# Notebook: a nanobody against a RodZ-like C-terminal domain

## The surface under the binder

The surface covered here was a patch of strands and loops on a RodZ-like C-terminal domain from bacteria. It mixed greasy side chains with charged and polar ones. The binder was a nanobody, and both chains are numbered sequentially from their first residue. Structures and binding outcomes alike were computed, never measured in a laboratory, so whether any of these designs binds is unknown.

Target sequence: MATPSPSEAVKRPQIPAKYVLTVSAQEDSWIKVSIDQGTPSEHTLKAGGQIRLEGQNGFNLLIGNAGGIRLNLDGKPVQVPGKRGEVVNLHLP

Starting binder sequence: QVQLVESGGGLVQAGGSLRLSCAASGFADSIEAMAWYRQAPGKEREWVAAIIIEFRETRYADSVKGRFTISRDNAKNTVYLQMNSLKPEDTAVYYCNVFVFSGSKPFRRYWGQGTQVTVSA

Folding the sequences together gives this model.
Amino acid sequence: MATPSPSEAVKRPQIPAKYVLTVSAQEDSWIKVSIDQGTPSEHTLKAGGQIRLEGQNGFNLLIGNAGGIRLNLDGKPVQVPGKRGEVVNLHLP
Amino acid sequence: QVQLVESGGGLVQAGGSLRLSCAASGFADSIEAMAWYRQAPGKEREWVAAIIIEFRETRYADSVKGRFTISRDNAKNTVYLQMNSLKPEDTAVYYCNVFVFSGSKPFRRYWGQGTQVTVSA
């Protein structure tokens, strides 16, 4: 008779993020993000939406609406270049 | 062998229409977005319109909203700018711009050679 195993996750070692990027959408917005030069991820954000991204070396962003996105890197606001509606790229830090 | 070829520019009277084309070829990686910019003599290059390819989302500068329409050919990698109700202040060289993801250089920009649009009063 097999004993039921408790669902106990082995504590994984975590490498603390060197950088925390918070992306806040002021308008419906699309971004693509490459974290640490890795495979890009797509994020479609509704107005008021927010995501938190963690990296060791940095972020490359493609921002589908420069005026619709606010960025915060490690608690500090980051200027997004370009005009409202403009597609821009940005490398952080 | 990456190429962006703009065409469709010319001389037109105010109130007229032109259709610009931008054909992109030689891109091994996917094009993420395409945009039109313009530069009038003595002025900085300014953004006009963009299309985000994956989502088919379009965006326009305020100065052209309601007059210009960006669109994409279903055959891919060709983008158009339909310009209606043209004004003398639309006179500029119009440039095609693409954003490309490459594994070694994320979201790199490429520019075309430009096509002249001249709108006479």
């Amino acid at each position: 008779m097999a004993t039921p195993s408790p669902s106990e996750a082995v504590k994984r070692p975590q490498i603390p993020a060197k950088y925390v990027l918070t992306v806040s959408a002021q308008e419906d917005s699309w971004i693509k993000v490459s974290i640490d030069q890795g495979t890009p991820s797509e994020h479609t954000l509704k107005a008021g939406g927010q995501i938190r991204l963690e990296g060791q070396n940095g972020f490359n962003l493609l921002i589908g609406n420069a005026g619709g996105i606010r960025l915060n890197l490690d608690g500090k606001p980051v200027q997004v270049p370009g005009k409202r509606g403009e597609v821009v790229n940005l490398h952080l830090p | 062998q990456v190429q962006l070829v703009e065409s469709g520019g010319g001389l037109v009277q105010a109130g007229g229409s032109l259709r610009l084309s931008c054909a992109a070829s030689g891109f091994a990686d996917s094009i993420e977005a395409m945009a039109w910019y313009r530069q009038a003599p003595g002025k900085e290059r300014e953004w006009v319109a963009a299309i985000i390819i994956e989502f088919r989302e379009t965006r326009y500068a305020d100065s052209v909203k309601g007059r210009f329409t960006i669109s994409r050919d279903n055959a891919k990698n060709t983008v158009y700018l339909q310009m209606n109700s043209l004004k003398p202040e639309d006179t500029a060289v119009y440039y095609c711009n693409v954003f490309v993801f490459s594994g070694s250089k994320p979201f790199r920009r490429y520019w075309g050679q430009g096509t002249q649009v001249t709108v006479s009063a």

On the target's strands, Trp30, Leu61, Leu62 and Val88 offered hydrophobic surface, while Lys32 and Glu42 carried opposite charges. Ser34, Asn60 and Asn89 added polar groups. Loops supplied Gln37, Pro40, Gly64, Asn65 and the stretch from Arg84 to Val87. The binder met this patch with all three CDRs and two framework residues, Tyr37 and Trp47, which sat by target Gly85 and Glu86.

## Across CDR2 and CDR3

The first variant joined two mutations, Arg59 to Leu in CDR2 and Phe107 to Ile in CDR3. Arg59 had only brushed target Gly64, Asn65 and Gly85; Phe107 had covered Lys32, Pro40, Asn60, Leu61 and Leu62. The pair was predicted to be a likely setback, and the start remained the best design so far. Ile107 kept the two leucines and touched Asn89, while Leu59 still made only light contact. Losing the positive charge at 59 may have hurt, but the pair cannot be separated.

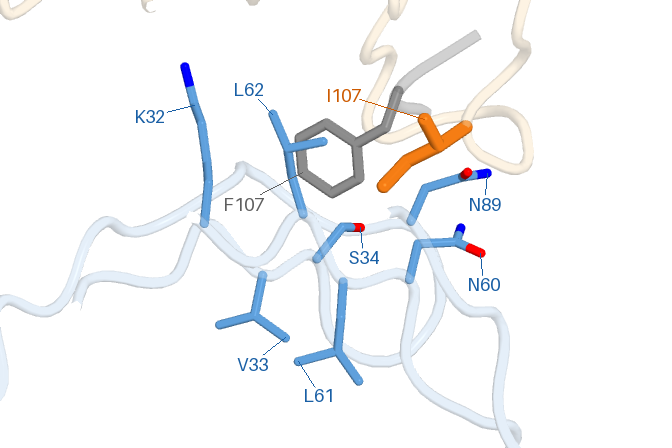
Phe107 to Ile, old side chain gray and new one orange, with target residues including Leu61, Leu62 and Asn89 in blue. Each close-up shows one of several predicted models, with close polar atoms joined by dashes; some don't hold up in repeat predictions, and the text doesn't count them.

The next variant was Glu54 to Arg in CDR2. Glu54 had formed a salt bridge with target Lys32 but also sat near the like-charged Glu42. The predicted affinity conferred by this mutation exceeded that of the best design so far, and Arg54 was carried forward. It formed a salt bridge with Glu42, probably replacing a repulsion with an attraction.

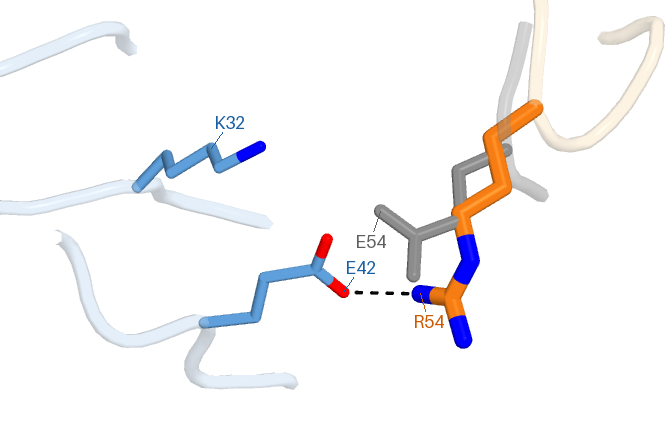
Glu54 to Arg, with target Lys32 and Glu42.

Ser104 to Thr followed, in CDR3, where Ser104 had only grazed target Gln37. The mutation was expected to leave affinity for the target intact, and it was not carried forward. Thr104 grazed Gln37 in the same way, and the two side chains are similarly small and polar.

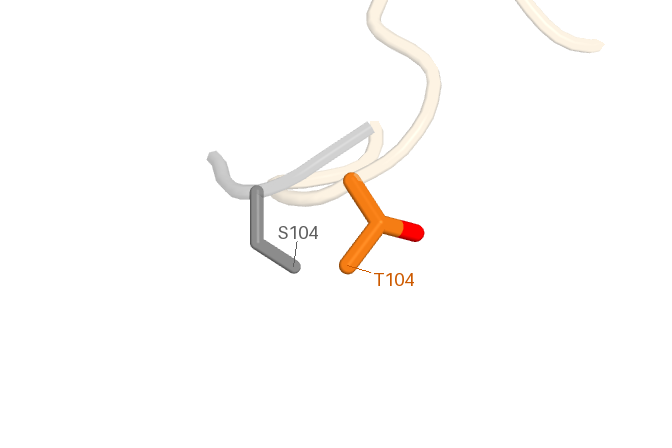
Ser104 to Thr, with no target residue close enough to be drawn.

In the Phe99 to Leu variant, the CDR3 phenylalanine had lain over target Leu62, Val87, Val88 and Asn89. As far as binding the target goes, this mutation was predicted to be detrimental, and Phe99 stayed. Leu99 reached only Leu62 and Asn89. Arg109 gained hydrogen bonds to Asn89 and to the backbone of Val87, yet these apparently did not make up for the smaller hydrophobic cover.

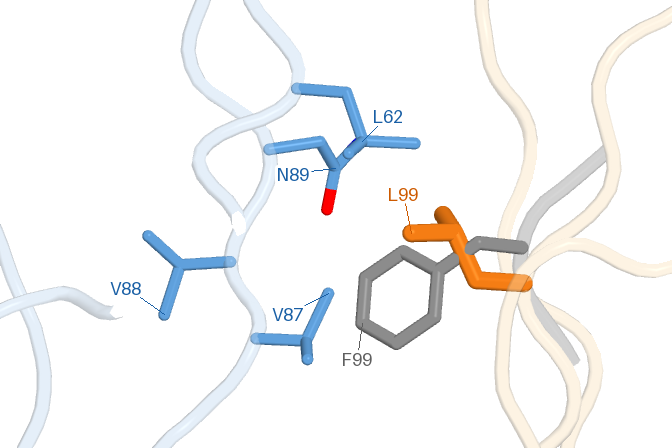
Phe99 to Leu, with target Leu62, Val87, Val88 and Asn89.

## CDR1 and the tryptophan side

Here Glu32 to Met was examined, in CDR1. Glu32 had rested on target Lys32 and Leu62 and formed a salt bridge with that lysine. Binding to the target was predicted to be diminished by the mutation, so Glu32 was kept. Met32 held both contacts and added Trp30, which suggests that the lost charge pairing mattered more than the extra hydrophobic contact.

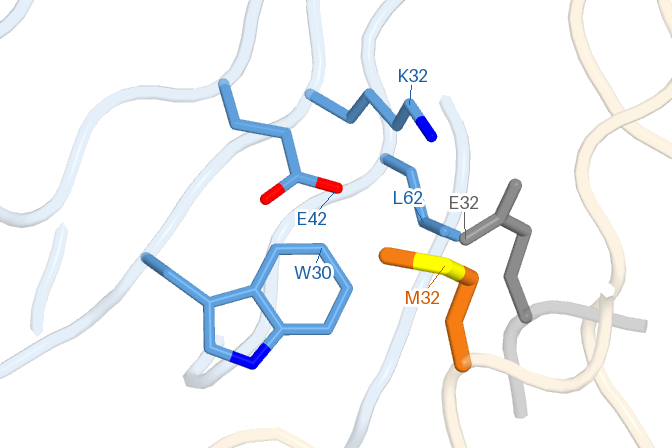
Glu32 to Met, with target Trp30, Lys32, Glu42 and Leu62.

The same glutamate, with the same contacts, was then changed in the Glu32 to Lys variant. This was predicted to be a likely setback, and a large one; the best design so far was unchanged. The binder's new lysine still touched Leu62 but faced the target's own Lys32. Two positive charges repel, a plausible reason for a heavier loss than with neutral Met.

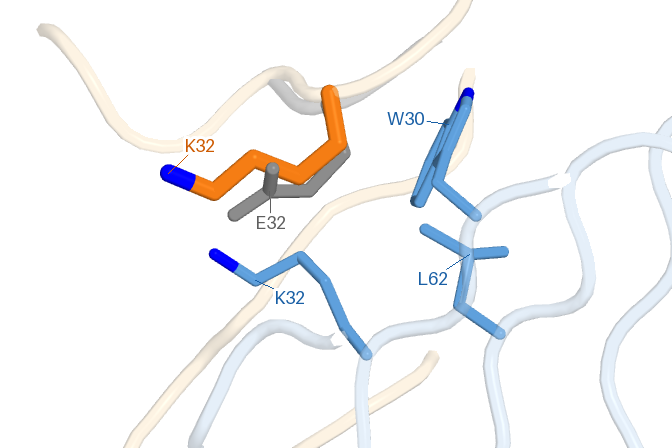
Glu32 to Lys, with target Trp30, Lys32 and Leu62.

Another variant paired Ala33 to Asp in CDR1 with Phe55 to Asn in CDR2. Ala33 had rested on target Val87, and Phe55 on Trp30. The predicted affinity conferred by the pair trailed far behind that of the best design so far, and neither mutation was kept. Asp33 still touched Val87, but Asn55 held no lasting contact with the target. Polar side chains probably suit these hydrophobic neighbors poorly, though the two effects remain tangled.

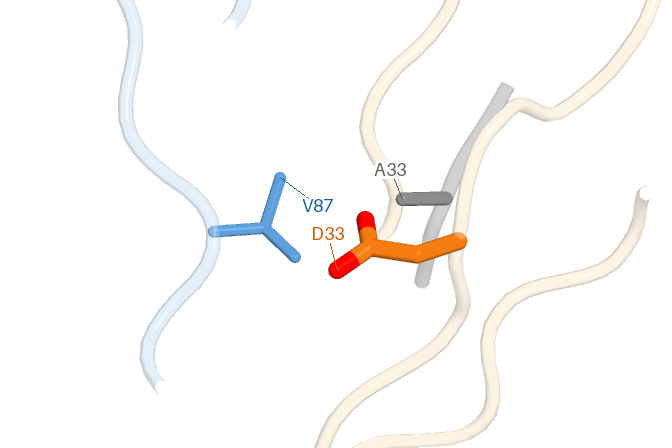
Ala33 to Asp, with target Val87.

Ile52 to Phe came next. This CDR2 isoleucine had nestled against target Trp30, Gly64 and Val87. The mutation was expected to lower affinity for the target greatly, and Ile52 was retained. Phe52 kept Trp30 and Gly64 and picked up Leu62, but lost Val87, and Arg109 no longer rested on Asn89. The bulkier ring may have fitted poorly here.

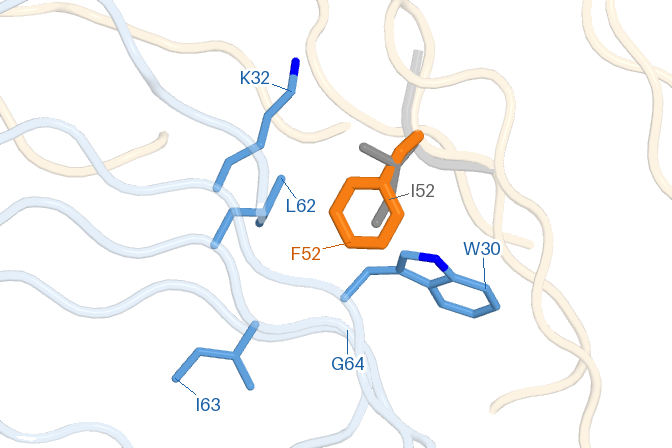
Ile52 to Phe, the old binder laid onto the new pose, with target residues including Trp30, Leu62 and Gly64.

## The CDR3 tip and the CDR2 loop

Lys105 to Pro changed a CDR3 residue that had made no lasting contact with the target. As far as binding the target goes, the mutation was predicted to be beneficial, and Pro105 was carried forward. It merely grazed Gln37, but its neighbors gained: Ser104 hydrogen-bonded to Gln37, Pro106 rested on Gln37, and Phe107 touched Pro40. Proline's restricted backbone may have favored this loop shape.

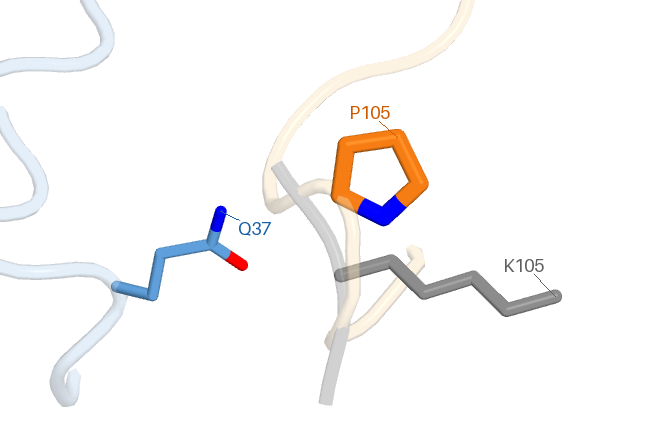
Lys105 to Pro, with target Gln37.

Here Phe55 to Tyr was examined, in CDR2, where the phenylalanine now lay against target Trp30 and Glu42. Binding to the target was predicted to be unaffected by it, and Phe55 stayed. Tyr55 kept both contacts and added a hydrogen bond to Glu42. That bond brought no predicted gain, perhaps because the aromatic contact was otherwise much the same.

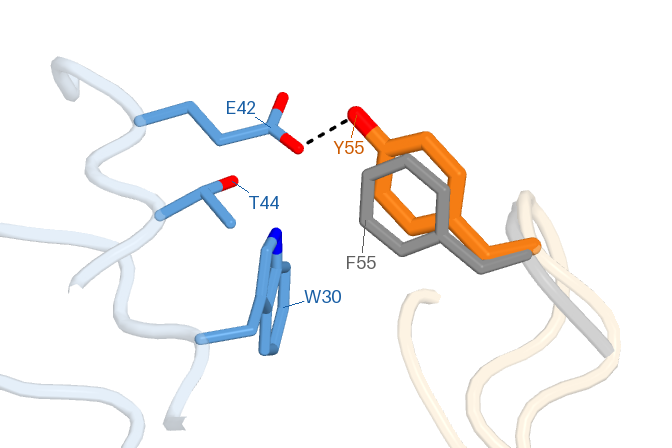
Phe55 to Tyr, with target Trp30, Glu42 and Thr44.

A paired variant combined Phe55 to Ile with Ser104 to Arg. Phe55 had touched target Trp30 and Glu42, and Ser104 had hydrogen-bonded to Gln37. The pair was predicted to be a likely improvement, and both mutations were carried forward. Ile55 kept Trp30 but released Glu42, which Arg54 now covered as well as pairing with its charge. Arg104 preserved the hydrogen bond to Gln37. These modest changes do not clearly explain the gain, nor show which mutation supplied it.

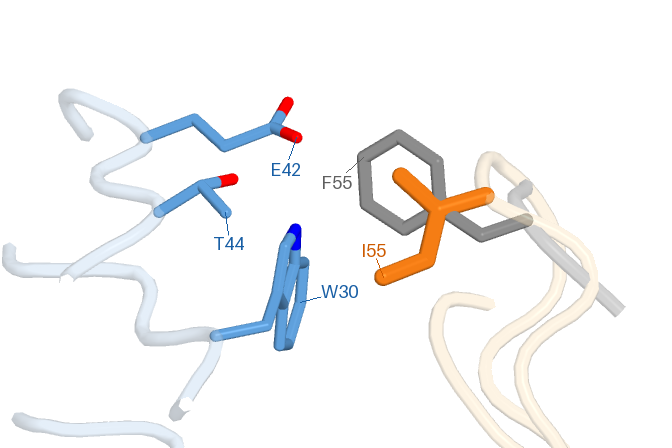
Phe55 to Ile, with target Trp30, Glu42 and Thr44.

In the Pro106 to Ile variant, the CDR3 proline had rested on target Ser34, Gln37 and Asn60. The predicted affinity conferred by this mutation equaled that of the best design so far, which was left as it was. Ile106 kept only Asn60, and Arg104 lost its hydrogen bond to Gln37. Pro105 now rested on Gln37 and Arg109 hydrogen-bonded to the backbone of Val87, so losses and gains may have balanced.

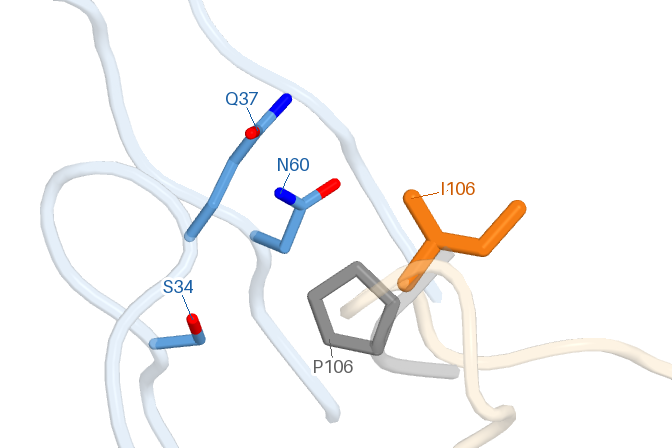
Pro106 to Ile, with target Ser34, Gln37 and Asn60.

## CDR3 over the leucines, and its neighbors

Two CDR3 mutations came together next, Phe107 to Ser and Arg109 to His. Phe107 had covered target Lys32, Pro40, Asn60, Leu61 and Leu62; Arg109 had lightly touched Glu86, Val87 and Asn89. The pair was expected to lower affinity for the target and was not kept. Ser107 touched only Asn89, to which His109 hydrogen-bonded. Much hydrophobic contact was gone, but the contacts cannot divide the blame between the two.

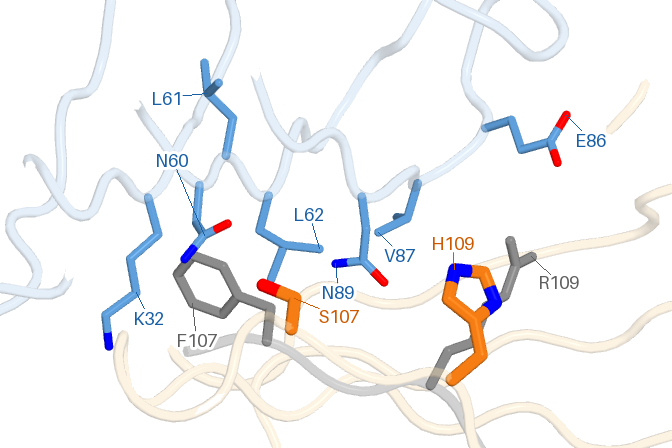
Phe107 to Ser with Arg109 to His, with target residues including Leu61, Leu62, Val87 and Asn89.

Arg59 to Leu returned, this time with Arg104 to Thr. Arg59 had hydrogen-bonded to the backbone of target Asp28 and rested on Asn65 and Gly85, while Arg104 had hydrogen-bonded to Gln37. As far as binding the target goes, the pair was predicted to be detrimental, and both arginines stayed. Leu59 kept only Gly85, and Thr104 just grazed Gln37. Two polar links were lost at once, a likely but undivided cause.

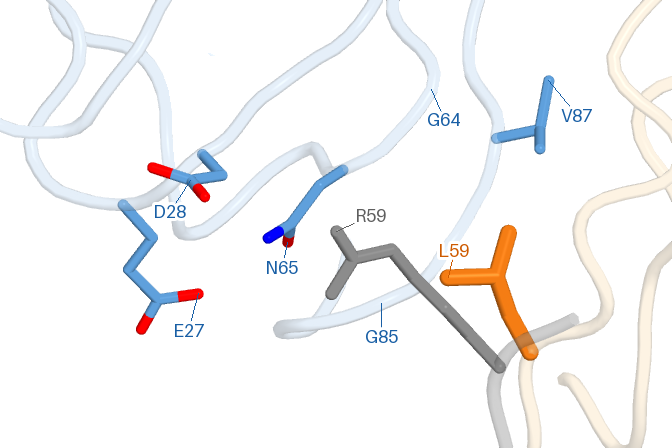
Arg59 to Leu, with target residues including Asp28, Asn65 and Gly85.

Here Phe101 to Tyr was examined, at a CDR3 position resting on target Pro40. Binding to the target was predicted to be unaffected by it, and the best design so far stood. Tyr101 kept Pro40, as a similar aromatic ring might. Nearby, Arg104 lost its hydrogen bond to Gln37, and Pro105 took over from Pro106 against that residue.

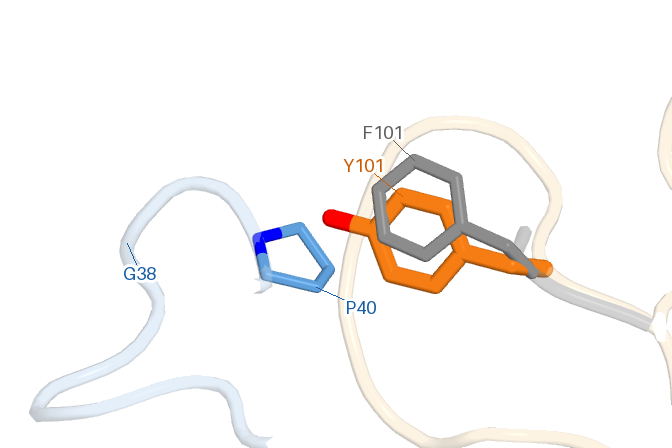
Phe101 to Tyr, with target Gly38 and Pro40.

Phe107 to Glu replaced the aromatic ring over Lys32, Pro40, Asn60, Leu61 and Leu62 with a charged side chain. It was predicted to be a likely wash and was not carried forward. Glu107 hydrogen-bonded to Asn60 and touched Asn89, while Phe101 shifted onto Lys32 and Val33. The new polar contact may have offset part of the lost hydrophobic cover, but the contacts do not fully explain the tie.

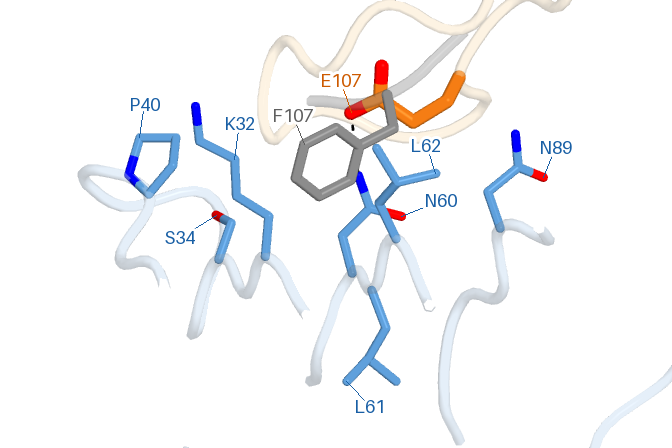
Phe107 to Glu, with target residues including Lys32, Asn60, Leu61 and Leu62.

Ala33 to Gly was then joined with Phe99 to Leu. Ala33 had rested on target Val87; Phe99 had covered Leu62, Val87, Val88 and Asn89. The predicted affinity conferred by the pair trailed far behind that of the best design so far, and neither was kept. Gly33 made no lasting contact, and Leu99 again kept only Leu62 and Asn89. Both side chains had shrunk, probably thinning the hydrophobic cover near Val87.

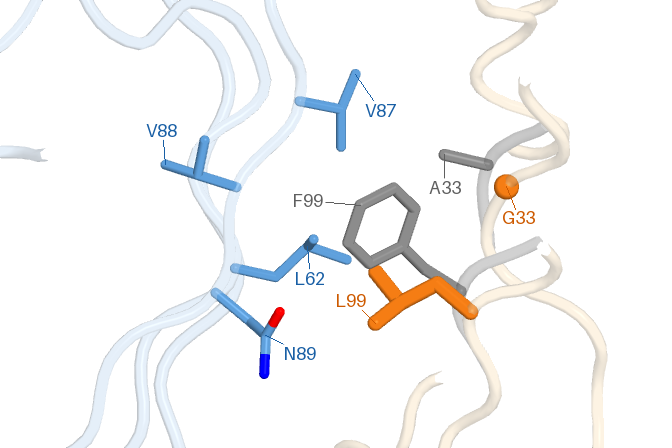
Phe99 to Leu with Ala33 to Gly, with target Leu62, Val87, Val88 and Asn89.

Pro106 to Ala trimmed the proline resting on target Ser34, Gln37 and Asn60. The mutation was expected to leave affinity for the target intact, and Pro106 remained. Ala106 touched only Asn60, so the contacts given up with Ser34 and Gln37 probably contributed little.

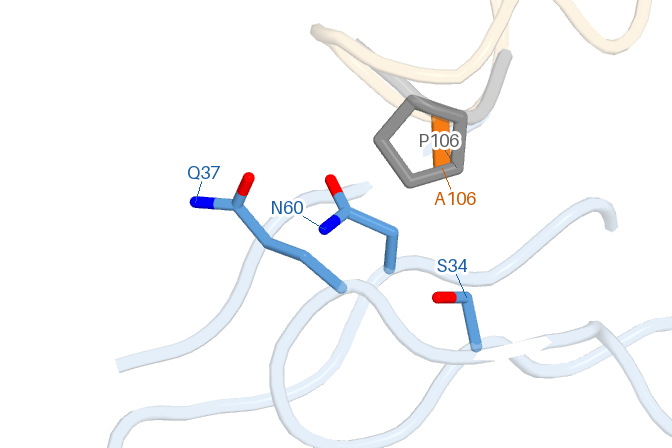
Pro106 to Ala, with target Ser34, Gln37 and Asn60.

Phe107 to Ile was tested alone, against the same five target contacts of Phe107. As far as binding the target goes, it was predicted to be neutral, and it was not carried forward. Ile107 kept Asn60, Leu61 and Leu62 and gained Asn89, while Phe101 spread onto Lys32, Val33 and Ser34. A hydrophobic side chain still covered the leucines, which may be why little changed.

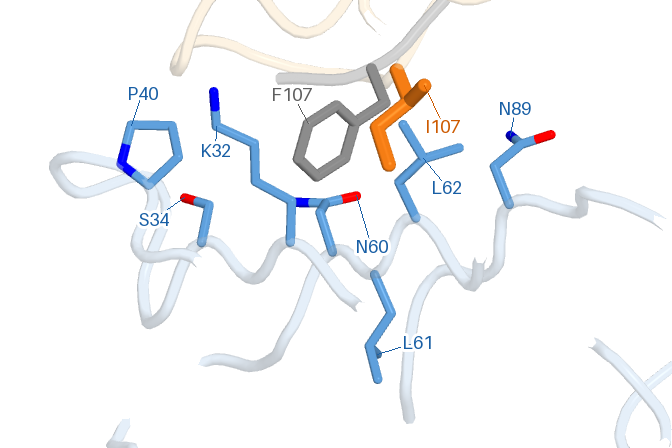
Phe107 to Ile, with target residues including Lys32, Asn60, Leu61 and Leu62.

## The assembled interface

The overall best design carried Glu54 to Arg, Phe55 to Ile, Ser104 to Arg and Lys105 to Pro. Its predicted improvement over the start was large.

Best binder sequence: QVQLVESGGGLVQAGGSLRLSCAASGFADSIEAMAWYRQAPGKEREWVAAIIIRIRETRYADSVKGRFTISRDNAKNTVYLQMNSLKPEDTAVYYCNVFVFSGRPPFRRYWGQGTQVTVSA

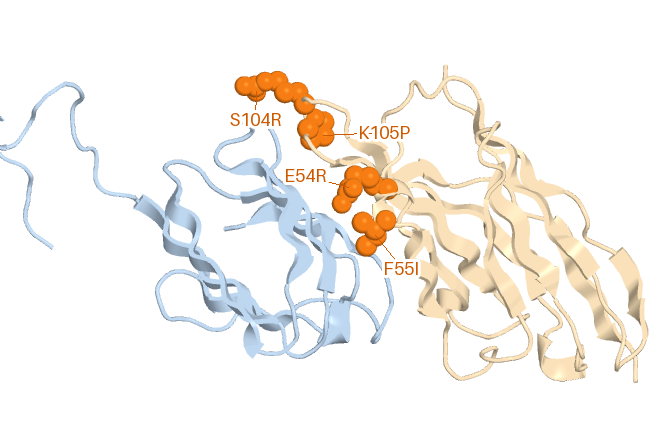
The whole complex, target pale blue and binder pale orange, with the side chains that differ from the start as orange spheres.

## What this target wants from a binder

The predictions favor matching charge first. Binder position 32 wants a negative side chain facing target Lys32; a neutral one was predicted to cost affinity, and a positive one much more. Position 54 favors a positive side chain that pairs with target Glu42.

They also favor close hydrophobic cover. Position 99 wants phenylalanine over Leu62 and Val87 to Asn89, and position 52 wants isoleucine rather than a bulkier ring. Ala33 beside Val87 looks worth keeping, though it was changed only in pairs. Position 55 accepted phenylalanine or tyrosine equally, and isoleucine within an improved pair; asparagine appeared only in a poor one.

Arg59 also looks worth keeping, since both pairs that replaced it with leucine were predicted to be worse. Near Gln37, proline at 105 was favored on its own, while the benefit of arginine at 104 remains tied to isoleucine at 55.

Positions 101, 106 and 107 tolerated the single mutations tried in them, even though 107 touches many target residues. Contact count alone is therefore a poor guide. What the predictions advise against is clearer: like charges facing Lys32, a smaller side chain at 99, and extra bulk at 52.